# Nanobody design against an Arcicella LytTr domain protein

The target is a LytTr DNA-binding domain-containing protein from Arcicella.

Target sequence: MNSSTFPVVFVKNNQLLLYKEKLKISISEIILLEAHKNYTCLYICNGKRLVVPKTLKLFEDLLINHKFYRIHRTFLINYAHLKNYNADLGEVYLTQNIKAVASRRRKLDFEVQINYLS

Starting nanobody, numbered sequentially along the chain: QVQLQESGGGLVQAGGSLRLSCAASEHIDDTYSMGWFRQAPGKEREFVAAIMWSDGFTYYADSVKGRFTISRDNAKRTQYLQMSSLKPEDTAVYYCAATGGFQFGDRPEDADYWGQGTQVTVSS

Computed backbone of the complex, before any changes:
Amino acid sequence: MNSSTFPVVFVKNNQLLLYKEKLKISISEIILLEAHKNYTCLYICNGKRLVVPKTLKLFEDLLINHKFYRIHRTFLINYAHLKNYNADLGEVYLTQNIKAVASRRRKLDFEVQINYLS
Amino acid sequence: QVQLQESGGGLVQAGGSLRLSCAASEHIDDTYSMGWFRQAPGKEREFVAAIMWSDGFTYYADSVKGRFTISRDNAKRTQYLQMSSLKPEDTAVYYCAATGGFQFGDRPEDADYWGQGTQVTVSS
């Protein structure tokens, strides 16, 4: 933990804590995380979209034991929100009608991780 | 009740520059993003740019990246939009908006407070 003005992000009791714990999000409410140039956008169950000035890699590491899968350079998805998967196209369909596409490089690893059987 | 007041609009030739300002009547806490939307006649209000109040984090619509810069002065409770390389397509009423709850701030339905709007007209 540092004493800088930048928010510390961590996981405690199945919650993601942000902005000096001013914001607590249940991990089950996170549908998808999307990388942007200098921030990560979190897609939340009520249609909310939250801005966090941290890398997608940070979140991937924080959520490693919570069944989040990096399917693309820009997408980290929550398996708990997976509704359907089109393996031919690498298309992942999540709750809230959110769609993401796995990169060719990451598609096979994702399918192994979720025990996909064609 | 936070009131937002825009200033700096006007008529400018294509290729020119303008700076818009938006001052808040009261303190806006660090959960807010502040930014700009614009609305051309017959079109829906569209996102332009926003800045997160807590840390100065900025983001832009693709149509304005590289031409517009948003900034803030916390002491004056004011945010600024520096517009450069203006095009006739930038002609619109520009609205200041504030969106709380650490939200992204790029959807007009999420905004808590709106300014009255300031007209920007870019002549060809």
């Amino acid at each position: 933990m540092n004493s800088s003005t930048f928010p510390v992000v961590f996981v405690k009791n199945n919650q993601l804590l942000l902005y000096k714990e001013k914001l607590k999000i249940s991990i089950s409410e996170i549908i998808l995380l999307e990388a942007h140039k200098n921030y990560t956008c979190l897609y939340i169950c009520n249609g909310k979209r939250l801005v966090v000035p941290k890398t997608l890699k940070l979140f991937e590491d924080l959520l490693i034991n919570h069944k989040f899968y990096r399917i693309h350079r820009t997408f980290l998805i929550n398996y708990a929100h997976l509704k359907n998967y089109n393996a031919d196209l690498g298309e992942v369909y999540l709750t809230q009608n959110i769609k993401a596409v796995a990169s060719r490089r990451r598609k096979l690893d994702f399918e192994v991780q979720i025990n996909y059987l064609s | 009740q936070v009131q937002l007041q825009e200033s700096g609009g006007g008529l400018v030739q294509a290729g020119g520059s303008l700076r818009l300002s938006c001052a808040a009547s009261e303190h806006i806490d660090d959960t807010y993003s502040m930014g700009w939307f614009r609305q051309a006649p017959g079109k829906e209000r569209e996102f332009v740019a926003a800045i997160m109040w807590s840390d100065g984090f900025t983001y832009y619509a693709d149509s304005v990246k590289g031409r517009f810069t948003i900034s803030r002065d916390n002491a004056k409770r004011t945010q600024y939009l520096q517009m450069s390389s203006l095009k006739p397509e930038d002609t619109a009423v520009y609205y200041c908006a504030a969106t709380g709850g650490f939200q992204f701030g790029d959807r007009p339905e999420d905004a808590d407070y709106w300014g009255q709007g300031t007209q920007v007209t870019v002549s060809s």

All structures and binding effects here are computational predictions, and none comes from experiment.

## Trial 1: S54D and F104L

Relative to the starting design, S54D with F104L is likely beneficial for binding the target. In CDR3, Phe104 lies against the target's Tyr39, Arg49 and Val51. The smaller Leu104 keeps the Val51 contact and a backbone hydrogen bond with Arg49. In CDR2, Ser54 grazes target Tyr19, whereas Asp54 has no lasting partner.

The binder shifts, so that its Phe102 gains a backbone hydrogen bond with target Val51 and its Phe57 leaves target Pro53. Leucine may let CDR3 pair more closely with the target strand, but the two replacements are not separated. Both are carried forward in the reference, the best design so far.

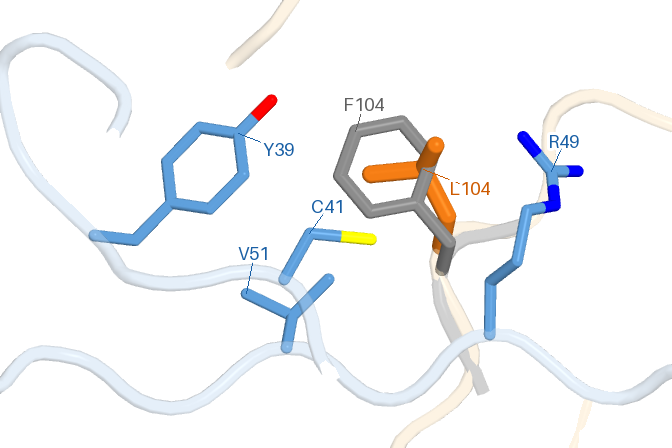
F104L beside target Tyr39, Cys41, Arg49 and Val51, with the old side chain in gray, the new one in orange and target residues in blue. The close-ups each come from a single predicted structure, whose polar contacts are dashed; some don't hold up in repeat predictions, and the text doesn't count them.

## Trial 2: D54N, G101P and L104F

D54N, G101P and L104F are predicted to render the binder far less potent at binding the target. In the reference, binder Asp54 has no stable contact, Gly101 brushes target Leu50, and Leu104 sits against target Val51. The variant cannot be placed reliably, so its contacts are unknown. Proline restricts the backbone and could distort CDR3 where it pairs with the target, although the other replacements may contribute. The reference is unchanged.

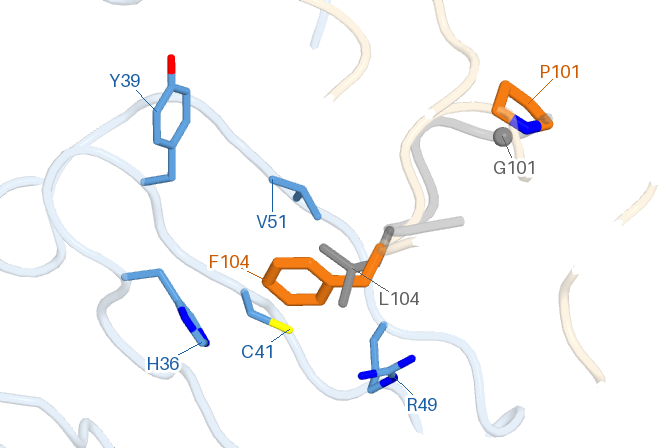
L104F and G101P, with target His36, Tyr39, Cys41, Arg49 and Val51.

## Trial 3: D30H, F102N and L104F

With D30H, F102N and L104F, interaction with the target is expected to be strongly disfavoured. In the reference, Asp30 of CDR1 forms a salt bridge with target Lys22, and binder Phe102 rests on target Tyr19 and Leu23. No dependable binding position emerges for the variant. Removing both a negative charge and a large hydrophobic ring from this patch is a plausible cause, but the return of Phe104 may also matter. None of the replacements is kept.

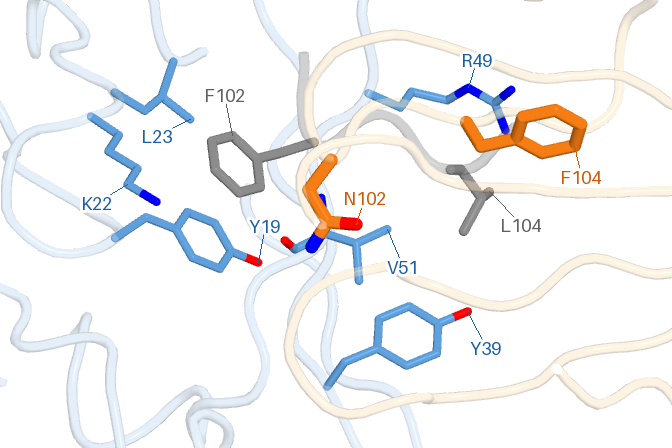
F102N and L104F laid onto the earlier design's pose, with target Tyr19, Lys22, Leu23, Tyr39, Arg49 and Val51.

## Trial 4: F57L and F102L

Relative to the reference, F57L with F102L is likely very detrimental to binding. Binder Phe57 covers target Asn38, Tyr39 and Val51, while binder Phe102 covers target Tyr19 and Leu23. The modelled placement of the variant is too uncertain to give contacts. Leucine preserves hydrophobic character, so the result suggests that size or ring shape matters at one or both positions. The reference keeps both phenylalanines.

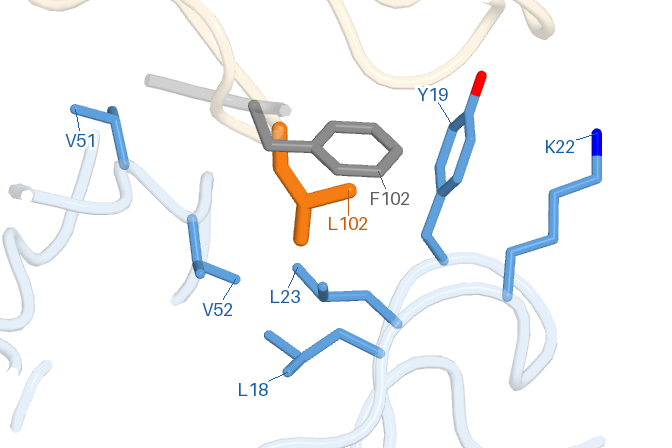
F102L among target Leu18, Tyr19, Lys22, Leu23, Val51 and Val52.

## Trial 5: S33T

S33T is predicted to leave the binder about as potent as the reference. Neither serine nor threonine at this CDR1 position holds a contact with the target. The binder nevertheless moves: its Met52 meets target Tyr19, its Asp54 forms a salt bridge with target Lys22, and its Phe57 reaches target Pro53. These added contacts bring no clear predicted gain, so a busier interface is not necessarily a better one. The reference stays as it is.

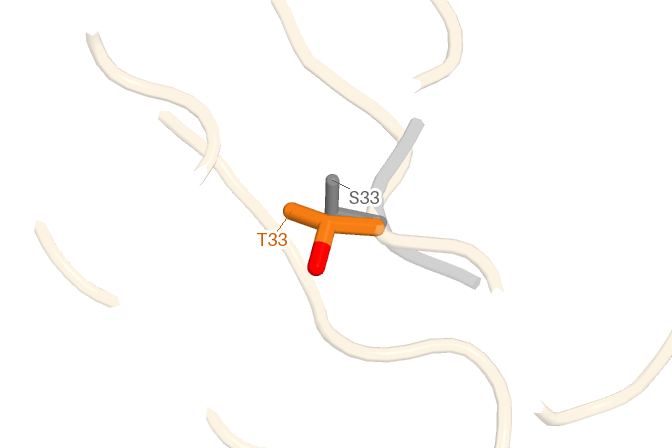
S33T, with no target residue near enough to be drawn.

## Trial 6: S33T, F57H and G105L

With S33T, F57H and G105L, interaction with the target is expected to be favoured. Binder Phe57 offers only packing to target Asn38, Tyr39 and Val51. His57 lies against target Asn38 and Pro53, and its ring nitrogens allow hydrogen bonds to both the side chain and the backbone of Asn38. Binder positions 33 and 105 have no stable contact before or after.

As the binder resettles, its Thr58 backbone bonds to target Asn38, its Tyr59 meets target Tyr39, and its Asp54 pairs with target Lys22. Binder Arg107 loses a hydrogen bond to the backbone of target Gly47. A polar ring appears to suit the Asn38 loop, though this trial does not isolate it. All three replacements enter the reference.

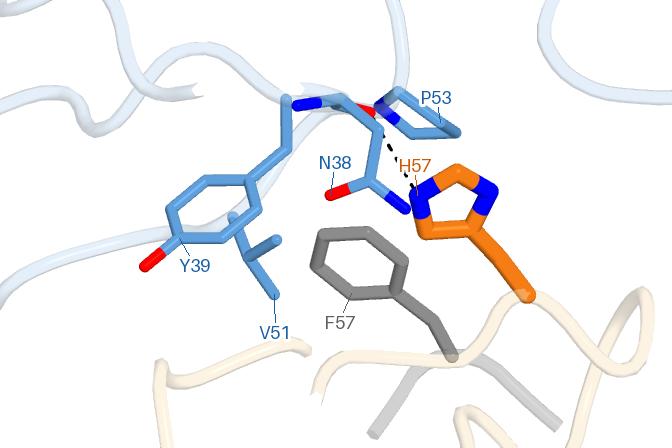
F57H beside target Asn38, Tyr39, Val51 and Pro53.

## Trial 7: Q103I and L104F

Q103I with L104F is likely to be highly detrimental to binding compared with the new reference. Binder Ile103 keeps the contact that Gln103 makes with target Lys48 and adds target Leu50. Binder Leu104 now reaches target Cys41 as well as Tyr39, Arg49 and Val51, and Phe104 retains all of these except Cys41.

Elsewhere, binder Arg107 regains its bond to target Gly47, but binder His57 loses its hydrogen bonds to target Asn38 and binder Asp54 loses its salt bridge with target Lys22. The altered CDR3 may fit at the expense of CDR2. Neither replacement is kept.

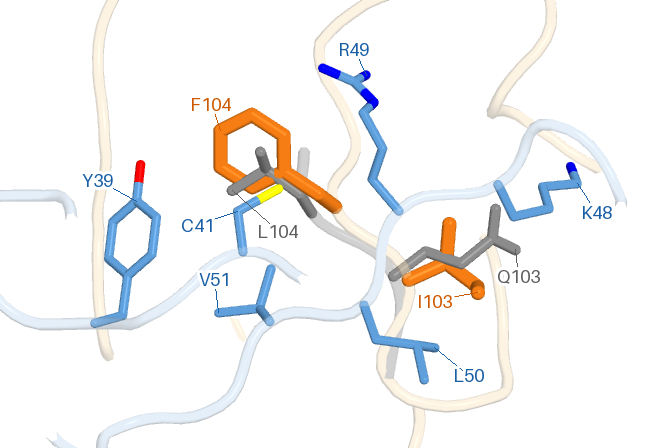
L104F and Q103I, with target Tyr39, Cys41, Lys48, Arg49, Leu50 and Val51.

## Trial 8: D30G

D30G is predicted to render the binder less potent. Binder Asp30 forms a salt bridge with target Lys22, and glycine offers no contact in its place. Since this is the only replacement, the lost charge pair is the simplest explanation, although glycine could also loosen CDR1. The reference retains Asp30.

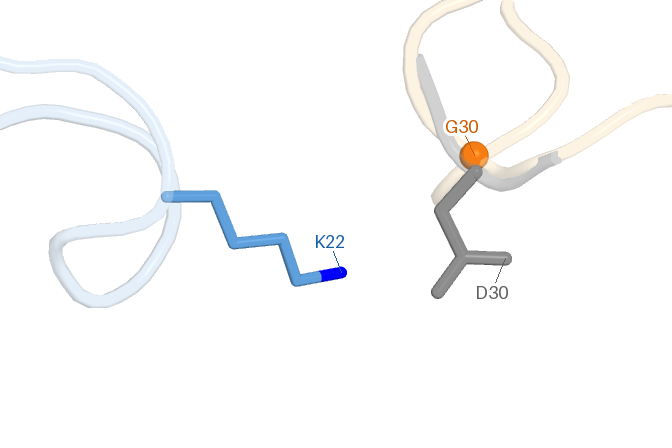
D30G beside target Lys22.

## Trial 9: Y59K and F102W

Under the Y59K and F102W variant, interaction with the target is expected to be disfavoured. Binder Tyr59 leans on target Tyr39, whereas Lys59 finds no steady partner. Trp102 reproduces the contacts of Phe102 with target Tyr19, Lys22 and Leu23, along with the backbone bond to Val51.

Binder Asp30 and Asp54 both lose their salt bridges with target Lys22. Binder His57 gains contact with target Tyr39 but loses its bond to the backbone of target Asn38. The larger ring may disturb the surroundings of Lys22, or added positive charge may be unwelcome on this basic surface. The reference is unchanged.

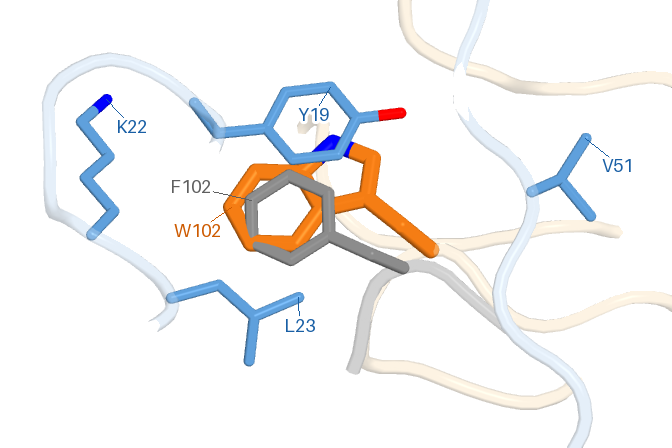
F102W among target Tyr19, Lys22, Leu23 and Val51.

## Trial 10: T33D and H57F

Relative to the reference, T33D with H57F is likely very detrimental to binding. Binder Phe57 touches target Asn38, Tyr39 and Pro53 but cannot make histidine's hydrogen bonds to Asn38. Binder Thr33 has no stable contact, while Asp33 brings a charge to the edge of the target's hydrophobic Val51. Either change could be costly, and neither is carried forward.

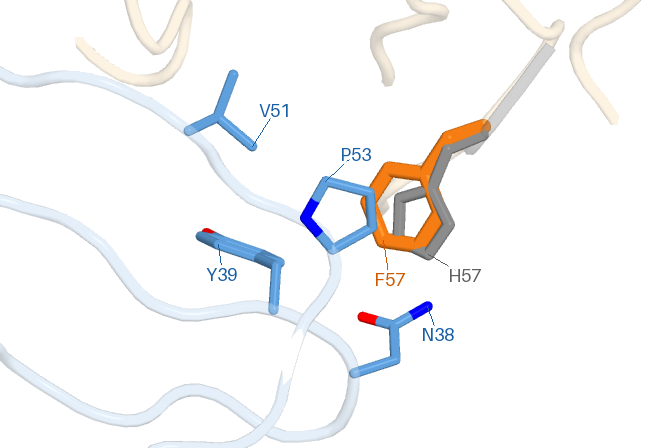
H57F beside target Asn38, Tyr39, Val51 and Pro53.

## Trial 11: T58I and D110G

T58I and D110G are predicted to make the binder much less potent. The backbone of binder Thr58 bonds to target Asn38, and binder Asp110 forms a salt bridge with target Arg49. Neither new residue engages the target, and binder Leu104 also slips off target Cys41. Isoleucine has the same backbone groups as threonine, so the missing bond probably reflects a local change in position. The cost cannot be divided between the two sites, and the reference stands.

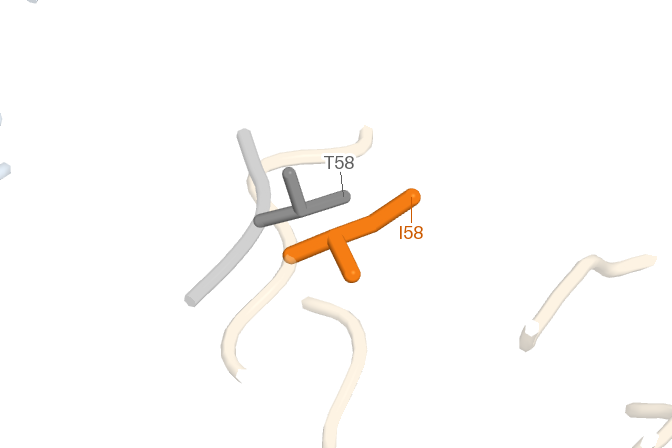
T58I, with no target residue close enough to appear.

## Trial 12: D106Y

Under the D106Y variant, interaction with the target is expected to be strongly disfavoured. Binder Asp106 forms a salt bridge with target Arg49, and with tyrosine there the complex has no trustworthy modelled arrangement. Loss of the charge, the bulk of the ring, or both could be responsible. Asp106 stays.

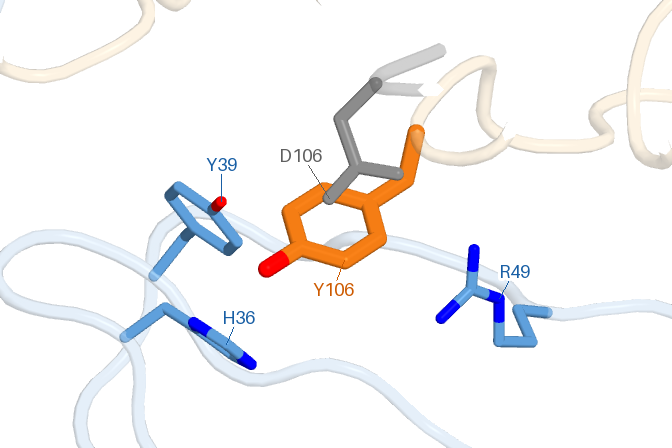
D106Y with target His36, Tyr39 and Arg49.

## Trial 13: M52L

M52L is likely, relative to the reference, highly beneficial for binding. In CDR2, Met52 contacts target Tyr19 and Val51. Leu52 keeps Val51 and exchanges Tyr19 for target Pro53, while binder Asp54 settles against Tyr19. The branched, less flexible leucine may fit this hydrophobic surface more snugly, although the modest contact changes do not fully explain the size of the predicted gain. M52L joins the reference.

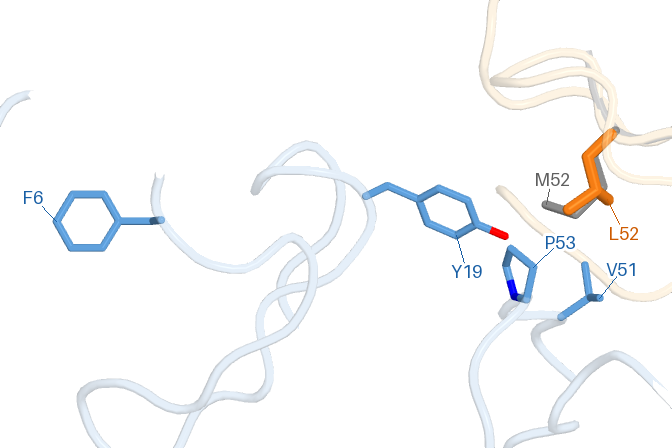
M52L among target Phe6, Tyr19, Val51 and Pro53.

## Trial 14: F102L

F102L is predicted to render the binder far less potent. Like Phe102, Leu102 touches target Tyr19 and Leu23 and bonds to the backbone of Val51, but it leaves target Lys22 and reaches Phe6 and Leu18. Binder Asp30 and Asp54 gain hydrogen bonds to target Tyr19. However, Asp54 loses its salt bridge with Lys22, and binder Leu104 loses target Cys41. The phenyl ring seems to support the surrounding interface in a way that the new contacts cannot replace. Phe102 is retained.

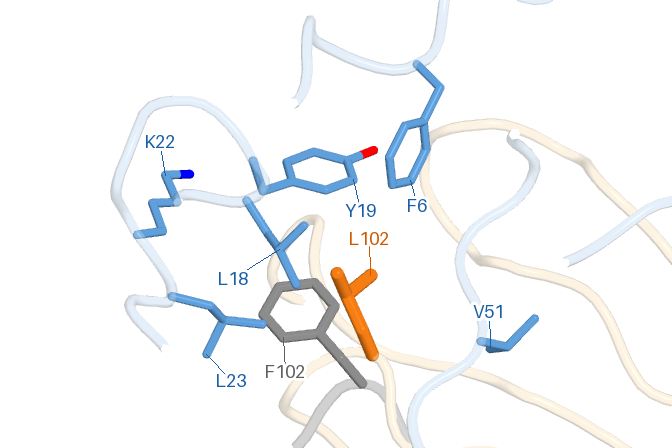
F102L among target Phe6, Leu18, Tyr19, Lys22, Leu23 and Val51.

## Trial 15: L104M, R107G and D110S

With L104M, R107G and D110S, interaction with the target is expected to be heavily disfavoured. All three affect contacts with target Arg49. Binder Met104 keeps leucine's backbone bond to it and still touches target Tyr39, Cys41 and Val51, but no longer lies against the arginine. R107G removes a nearby like charge along with a packing contact, and D110S reduces a salt bridge to a glancing touch. Any relief from repulsion is apparently outweighed by these losses. The reference is unchanged.

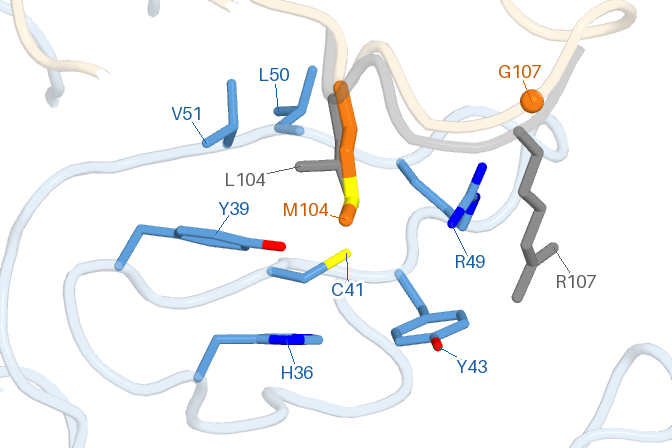
L104M and R107G, with target residues including Tyr39, Cys41, Arg49 and Val51.

## Trial 16: F102R and L104A

Compared with the reference, F102R with L104A is likely very detrimental to binding. Binder Arg102 still touches target Tyr19 and Leu23, but places a positive charge near target Lys22, where phenylalanine provides packing. Binder Ala104 retains target Arg49 but lacks leucine's reach to Tyr39, Cys41 and Val51. Binder Asp106 gains a hydrogen bond to target Tyr39, and binder Asp54 leaves target Tyr19. The backbone bonds at both replaced positions survive, suggesting that strand pairing also needs suitable side chains. Neither replacement is kept.

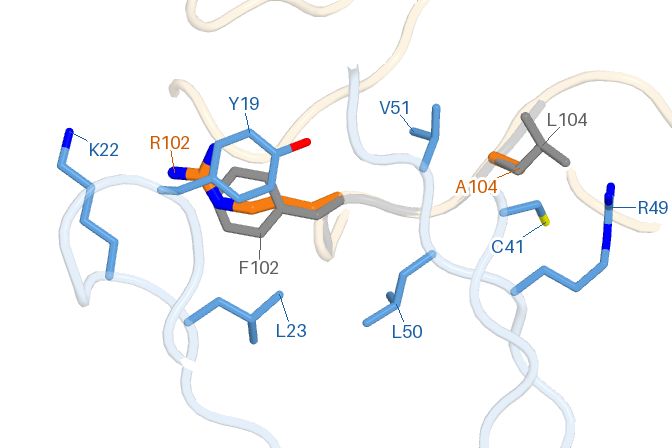
F102R and L104A, with target Tyr19, Lys22, Leu23, Cys41, Arg49, Leu50 and Val51.

## Trial 17: D54N and L104M

D54N and L104M are predicted to render the binder much less potent. Binder Asn54 stays against target Tyr19 but, being neutral, loses aspartate's salt bridge with target Lys22. Binder Met104 contacts the same residues as Leu104. The missing charge pair is the visible difference, though methionine's shape and flexibility may also carry a cost. The reference keeps Asp54 and Leu104.

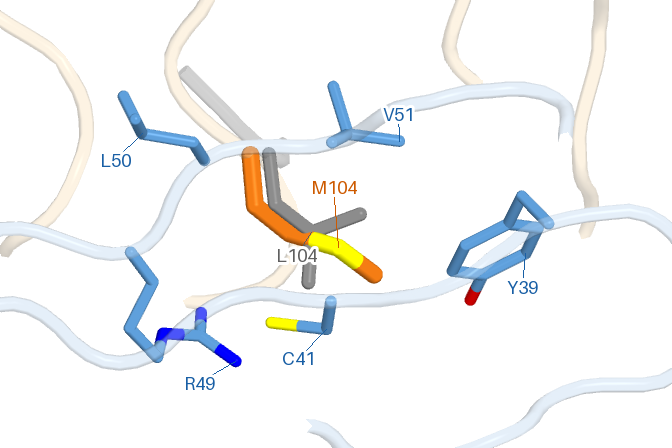
L104M beside target Tyr39, Cys41, Arg49, Leu50 and Val51.

## Resulting design: S33T, M52L, S54D, F57H, F104L and G105L

The best design overall comes from trial 13 and includes the replacements from trials 1 and 6. It is predicted to bind far better than the starting nanobody, and its interface is modelled with confidence.

Final sequence: QVQLQESGGGLVQAGGSLRLSCAASEHIDDTYTMGWFRQAPGKEREFVAAILWDDGHTYYADSVKGRFTISRDNAKRTQYLQMSSLKPEDTAVYYCAATGGFQLLDRPEDADYWGQGTQVTVSS

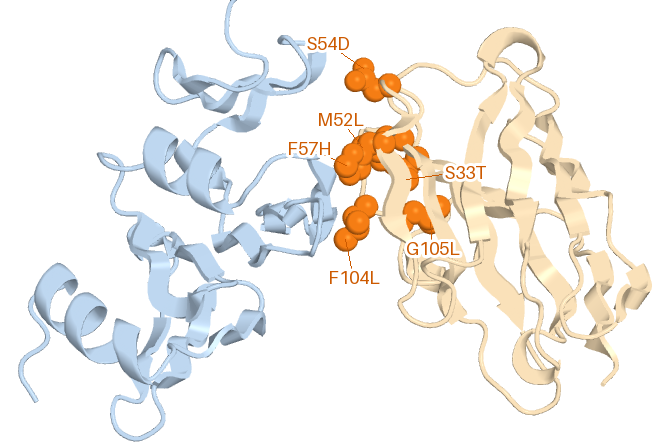
The whole final complex, with the target in pale blue, the binder in pale orange and side chains that differ from the start as orange spheres.

## What the target wants from a binder

The predictions favour a CDR3 whose backbone pairs with target Arg49 and Val51 through binder positions 104 and 102. Phenylalanine is preferred at 102, against target Tyr19, Lys22 and Leu23. Leucine alone does much worse there, and variants containing asparagine, arginine or tryptophan also fall behind. At 104, designs with leucine outperform those with phenylalanine, methionine or alanine, although each comparison includes other replacements.

In CDR2, the predictions favour leucine over methionine at 52, against target Val51 and Pro53, which is the only gain traced to a single replacement. The better designs also meet the target's Asn38 and Tyr39 with a hydrogen-bonding His57, the backbone of Thr58 and an aromatic Tyr59. Binder Thr33 and Leu105 are carried along without a demonstrated benefit of their own.

Around this core, the predictions favour acidic side chains: binder Asp30 and Asp54 for target Lys22, and binder Asp106 and Asp110 for target Arg49, with the most direct evidence at 30 and 106. They argue against removing these charges, placing a positive side chain near Lys22 or, more tentatively, putting proline at binder position 101. Extra hydrophobic contact is not favoured when it comes with the loss of the polar interactions at target Lys22 and Asn38.